The binder covers a long, mostly helical face of a phasin protein. A hydrophobic patch lies in the middle of this surface, with polar and charged side chains on one side and a short, arginine-bearing loop on the other.

Target sequence: MNDKEMLYYHTKQTQLNEWKAGMTQIRTQALAARVHLQVALIKHVKLLEVQLEEGKTCLTQLMNTTGSGFESAKKTFEVAWESIIKSLEDTTAKFKAIV

The starting design is a 94-residue minibinder that meets this face with its second and third helices.

Starting sequence: QFDPEFDAELERLMAPLSPESKRTVRLAYSIFPGMAALIRQEIAAGARDEEEPLTPEEVAEDQALARRFVRNSQRQLRQIVERLRANDRAVARL

All structures and outcomes here are computational predictions, untested by experiment. Each mutant is made from the current lead, the best design so far, and a mutation is kept only if it improves predicted binding.

## Alanine 28 to glutamine

Ala28, in the binder's second helix, only grazes target Trp19. Glutamine here is likely to benefit binding relative to the starting design, and this mutant becomes the current lead. Gln28 hydrogen bonds to the backbone of target Glu18, which alanine's methyl group cannot do. That bond may outweigh the contacts binder Thr24 loses with target Gln15 and Trp19.

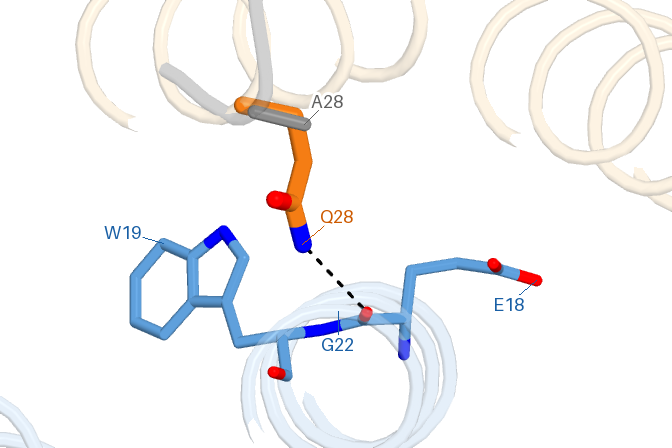
Alanine 28 to glutamine, with the old side chain in gray, the new one in orange, and target Glu18, Trp19 and Gly22 in blue. Here and below, any dashes link polar atoms that lie close in one sampled model; the description keeps to bonds found in a majority of the models.

## Arginine 83 to tyrosine

Arg83, in the binder's third helix, forms a salt bridge with target Glu18. In the tyrosine mutant, the predicted hold on the target is about the same, so arginine stays. Tyr83 rests against that glutamate, and binder Gln41 gains a hydrogen bond to the backbone of target Ile98. These contacts may offset the lost charge pair.

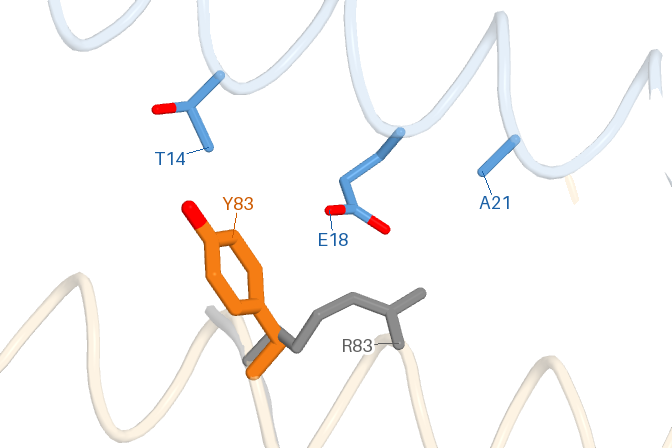
Arginine 83 to tyrosine, beside target Thr14, Glu18 and Ala21.

## Aspartate 62 to threonine

Asp62, in the binder's third helix, makes a salt bridge with Arg34 in the target's loop, hydrogen bonds to target His36 and touches target Leu37. Given threonine, the mutant is expected to fall far short of the current lead and is dropped. It cannot be placed reliably on the target, so its contacts are unknown. Losing the negative charge is a plausible cause.

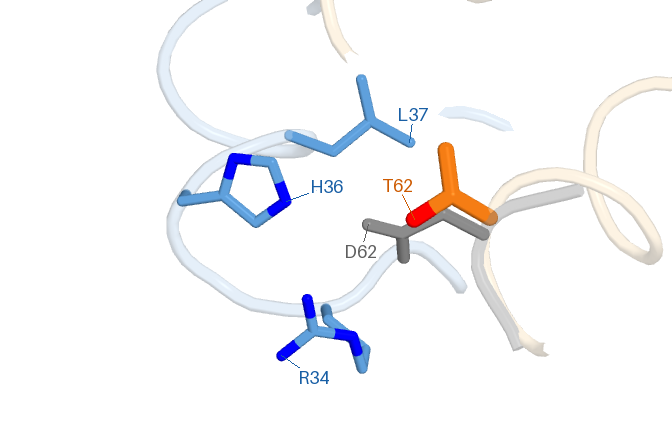
Aspartate 62 to threonine, overlaid on the current lead's pose, with target Arg34, His36 and Leu37.

## Leucine 38 to proline

Leu38, in the binder's second helix, lies against target Leu41 and His44. Next to the current lead, the proline mutant is predicted to bind worse, so leucine stays. Pro38 keeps the histidine contact but no longer reaches target Leu41. Proline also lacks the backbone hydrogen bond donor that a helix relies on, so it may distort this segment.

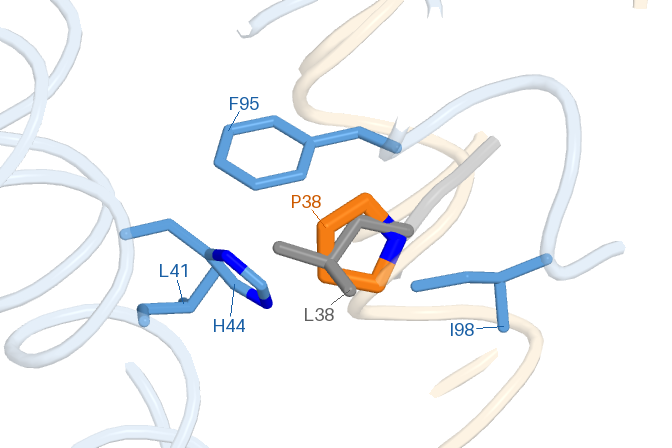
Leucine 38 to proline, with target Leu41, His44, Phe95 and Ile98.

## Isoleucine 80 to asparagine

Ile80, in the binder's third helix, rests on target Glu18. Asparagine is likely to be detrimental to binding and is not kept. Asn80 still touches the glutamate, but binder Gln76 loses its contacts with target Ala21 and Gln25, while other contacts form elsewhere. The nonpolar isoleucine may seat this helix better than a small polar side chain does.

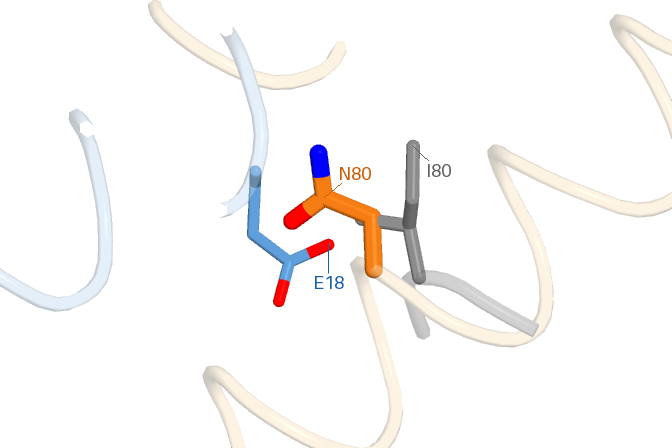
Isoleucine 80 to asparagine, next to target Glu18.

## Glutamine 28 to glutamate

Binder Gln28 hydrogen bonds to the backbone of target Glu18. With glutamate, the modelled grip on the target is essentially unchanged, and glutamine remains. Glu28 lies against target Trp19 and hydrogen bonds to its backbone instead. Reach and hydrogen bonding, which both side chains offer, seem to matter more here than charge.

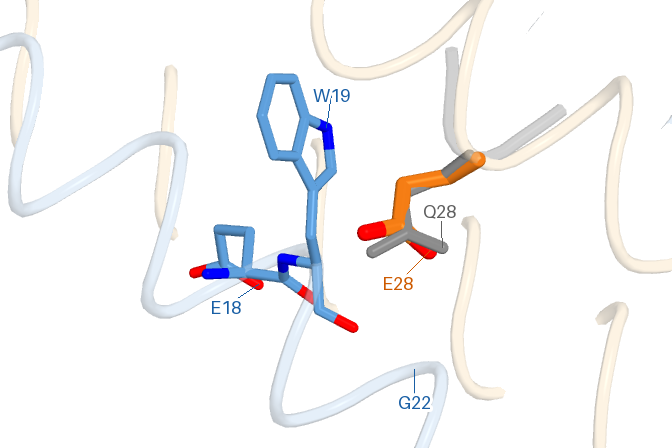
Glutamine 28 to glutamate, with target Glu18, Trp19 and Gly22.

## Arginine 83 to threonine

Binder Arg83 pairs its positive charge with target Glu18. With the much shorter threonine, the mutant is expected to roughly equal the current lead and is not adopted. Thr83 touches the glutamate, and binder Arg23 gains a salt bridge with target Glu89. Since both tyrosine and threonine are tolerated, the charge pair at position 83 appears dispensable.

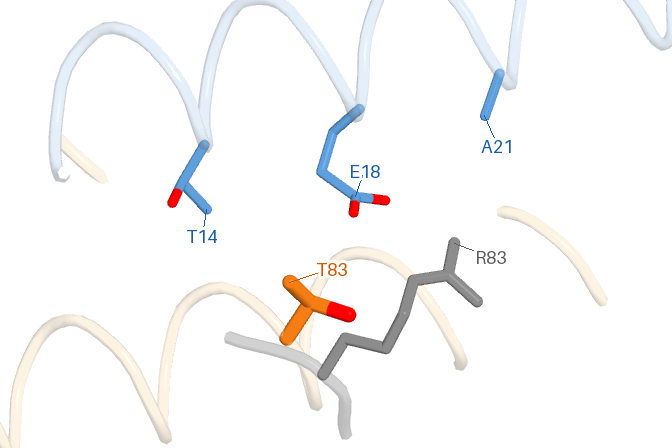
Arginine 83 to threonine, near target Thr14, Glu18 and Ala21.

## Aspartate 62 to asparagine

Binder Asp62 engages target Arg34, His36 and Leu37, and asparagine offers nearly the same shape without the charge. This mutant is predicted to bind far worse than the current lead and is discarded. Asn62 only brushes target Ala33 and Arg34, the salt bridge and hydrogen bond are gone, and the binder shifts on the target. Together with the threonine result, this suggests that the carboxylate anchors the binder at the loop.

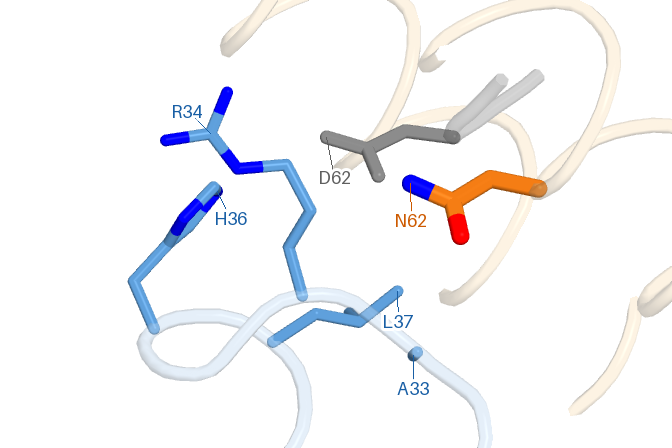
Aspartate 62 to asparagine, with target Ala33, Arg34, His36 and Leu37.

## Leucine 65 to aspartate

Leu65, in the binder's third helix, contacts target Ala33 and Leu37. Aspartate is likely to be neutral for binding, so the current lead stands. Asp65 makes only faint contact, while binder Glu61 gains a salt bridge with target Arg34 and binder Arg23 loses one with target Glu82. Either these changes balance out or leucine contributes little to begin with.

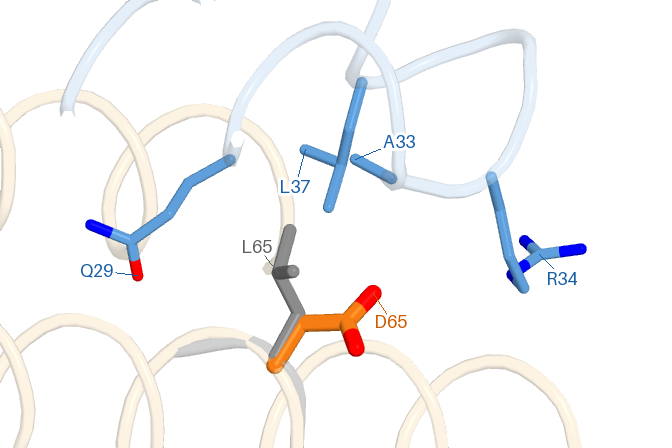
Leucine 65 to aspartate, beside target Gln29, Ala33, Arg34 and Leu37.

## Glycine 34 to tryptophan

Gly34, in the binder's second helix, scarcely reaches target Phe95 and Lys96. In the tryptophan mutant, the computed hold on the target is about the same, and glycine stays. The large ring meets target His44, Leu48, Thr92 and Phe95, but binder Met35 loses its contact with that phenylalanine. The added bulk may simply trade one interaction for another.

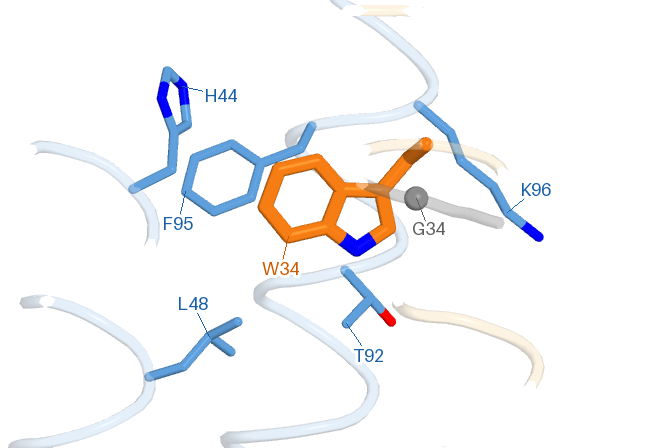
Glycine 34 to tryptophan, among target His44, Leu48, Thr92, Phe95 and Lys96.

## Serine 30 to glutamine

Ser30, in the binder's second helix, skims target Thr92 and Lys96. Given glutamine, the mutant is expected to surpass the current lead and takes its place, carrying both Gln28 and Gln30. The longer side chain also approaches target Glu89, but its contacts all remain light in this model and do not clearly explain the gain.

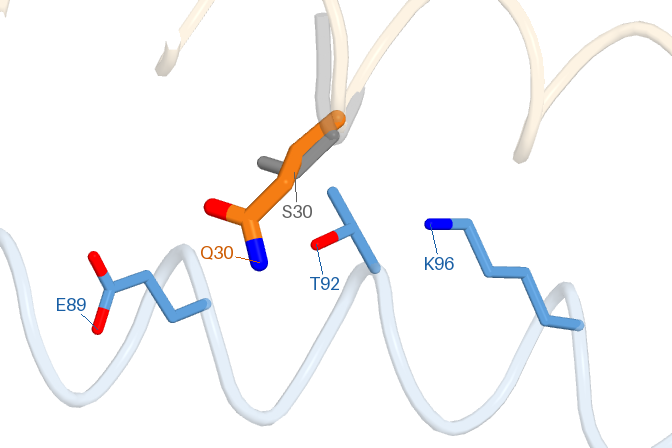
Serine 30 to glutamine, with target Glu89, Thr92 and Lys96.

## Glutamine 28 to alanine

This mutation restores the starting residue where binder Gln28 bonds to the backbone of target Glu18. Next to the current lead, the mutant is predicted to bind worse, so glutamine is retained. Ala28 loses the hydrogen bond and makes only glancing contact with target Trp19. The reversion suggests that a longer polar side chain still helps with binder Gln30 present.

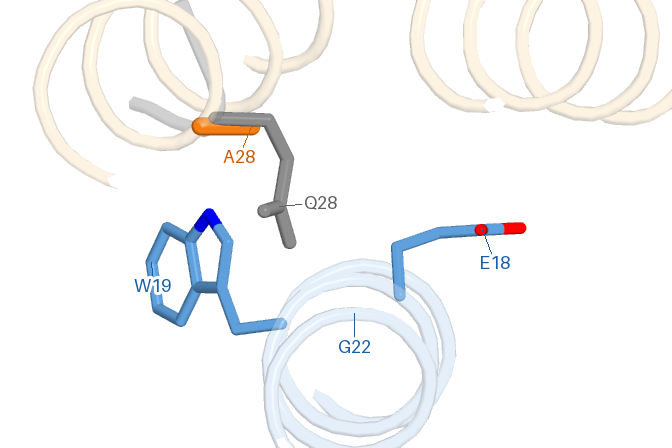
Glutamine 28 to alanine, near target Glu18, Trp19 and Gly22.

## Glutamate 42 to phenylalanine

Glu42, in the binder's second helix, leans on target Leu37 and Ala40. Phenylalanine is likely to harm binding and is not carried forward. The ring touches target His36 and Leu37 but leaves Ala40. Despite some gains nearby, binder Met35 loses target Phe95 and binder Leu38 loses target Leu41, so the bulky ring may disturb the neighboring hydrophobic fit.

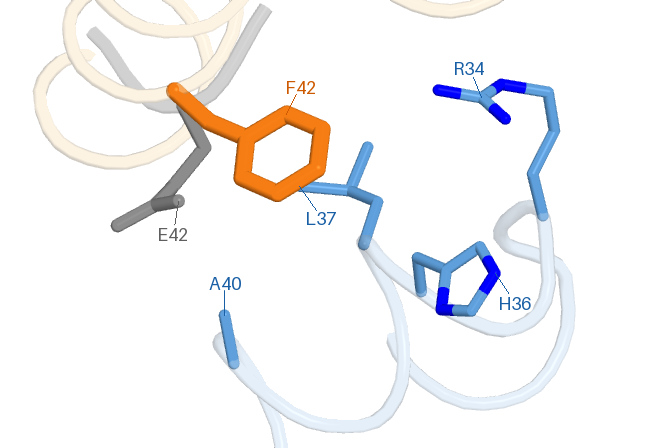
Glutamate 42 to phenylalanine, with target Arg34, His36, Leu37 and Ala40.

## Asparagine 72 to threonine

Asn72, in the binder's third helix, touches target Gln29 and hydrogen bonds to it. In the threonine mutant, predicted binding is about unchanged, so asparagine stays. Thr72 gives up the bond and sits against target Gln25. The bond may be worth little because water can satisfy the same polar groups.

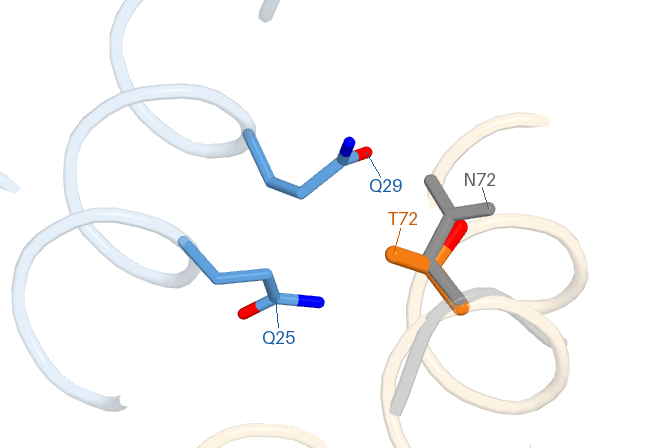
Asparagine 72 to threonine, beside target Gln25 and Gln29.

## Leucine 65 to phenylalanine

In the current lead, binder Leu65 rests on target Ala33. With phenylalanine, the mutant is expected to bind more strongly and becomes the current lead, adding Phe65 to Gln28 and Gln30. The ring spans target Gln29, Ala33, Leu37 and Leu41, and binder Met35 gains contact with target His44 and Val45, though some contacts elsewhere are lost. Phenylalanine probably fills space that leucine leaves open, which would also explain why exchanging leucine for aspartate costs so little.

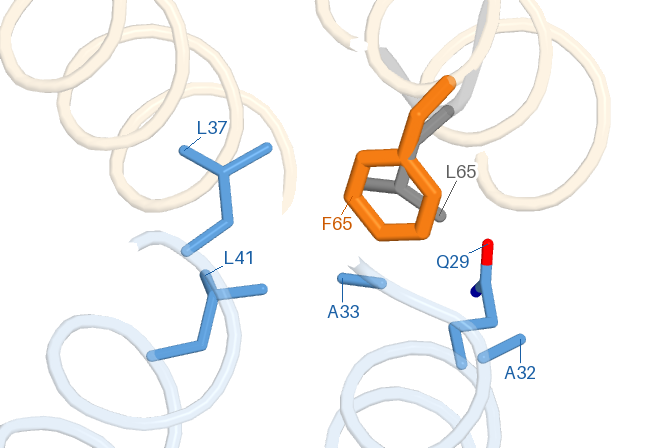
Leucine 65 to phenylalanine, with target Gln29, Ala32, Ala33, Leu37 and Leu41.

## Isoleucine 80 to lysine

Binder Ile80 lies against the negatively charged target Glu18. Compared with the current lead, the lysine mutant is predicted to bind worse, so isoleucine remains. Lys80 forms a salt bridge with the glutamate and a hydrogen bond to its backbone, yet binder Thr24 loses its contacts with target Trp19. As with asparagine, a polar replacement seems to fit less well, and the new bonds may not repay the cost of stripping water from the charges.

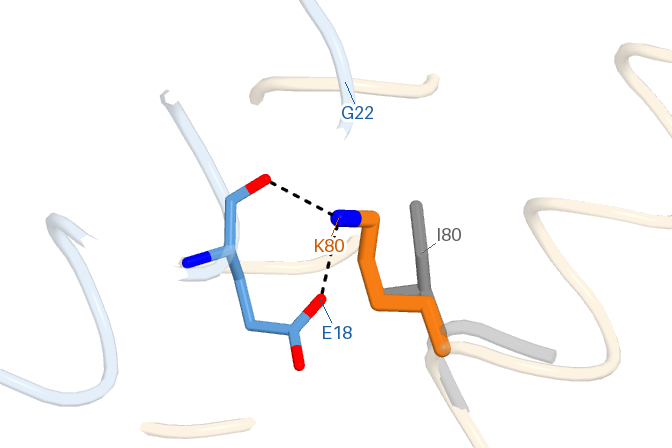
Isoleucine 80 to lysine, next to target Glu18 and Gly22.

## Glutamate 42 to glutamine

Binder Glu42 touches target Ala40 in the current lead. Glutamine is likely to be neutral for binding and is not adopted. Gln42 keeps that contact and adds target Leu37, while binder Leu38 loses target Phe95. Read alongside the phenylalanine mutant at this position, the result suggests that size and flexibility matter more than charge.

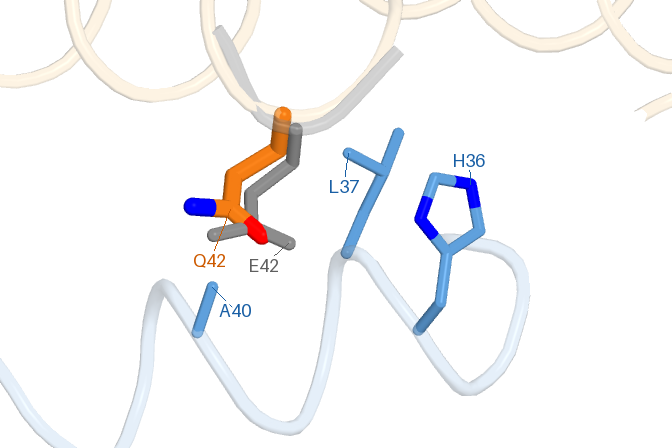
Glutamate 42 to glutamine, with target His36, Leu37 and Ala40.

## What the target asks of a binder

The best design overall carries alanine 28 to glutamine, serine 30 to glutamine and leucine 65 to phenylalanine. It is predicted to bind far better than the starting design, and its interface is modelled with confidence.

Final sequence: QFDPEFDAELERLMAPLSPESKRTVRLQYQIFPGMAALIRQEIAAGARDEEEPLTPEEVAEDQAFARRFVRNSQRQLRQIVERLRANDRAVARL

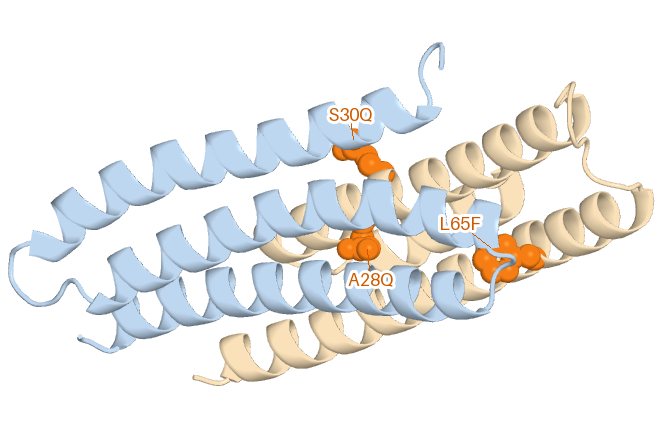
The final complex, with the target in pale blue, the binder in pale orange and the side chains that differ from the start as orange spheres.

At the target's loop, the predictions strongly favor aspartate at binder position 62, paired with target Arg34 and His36, and a large aromatic side chain at 65 that reaches target Leu37 and Leu41. On the second helix they favor a long hydrogen-bonding side chain at 28, leucine over proline at 38, and glutamine at 30, which lies against target Glu89 and Thr92 in the final model. At 80 they prefer nonpolar isoleucine, even opposite a charged residue. Binder Leu27, Ile31, Phe32, Met35, Ile39 and Phe69 cover the hydrophobic patch, although no mutant tests them.

The predictions weigh against removing the charge at 62, putting proline at 38, placing a bulky ring at 42 or making 80 polar. Positions 34, 72 and 83 tolerate the replacements tried but gain nothing from them. A contact alone is therefore a poor guide on this surface: the salt bridge to target Arg34 appears essential to predicted binding, whereas the one to target Glu18 can be given up.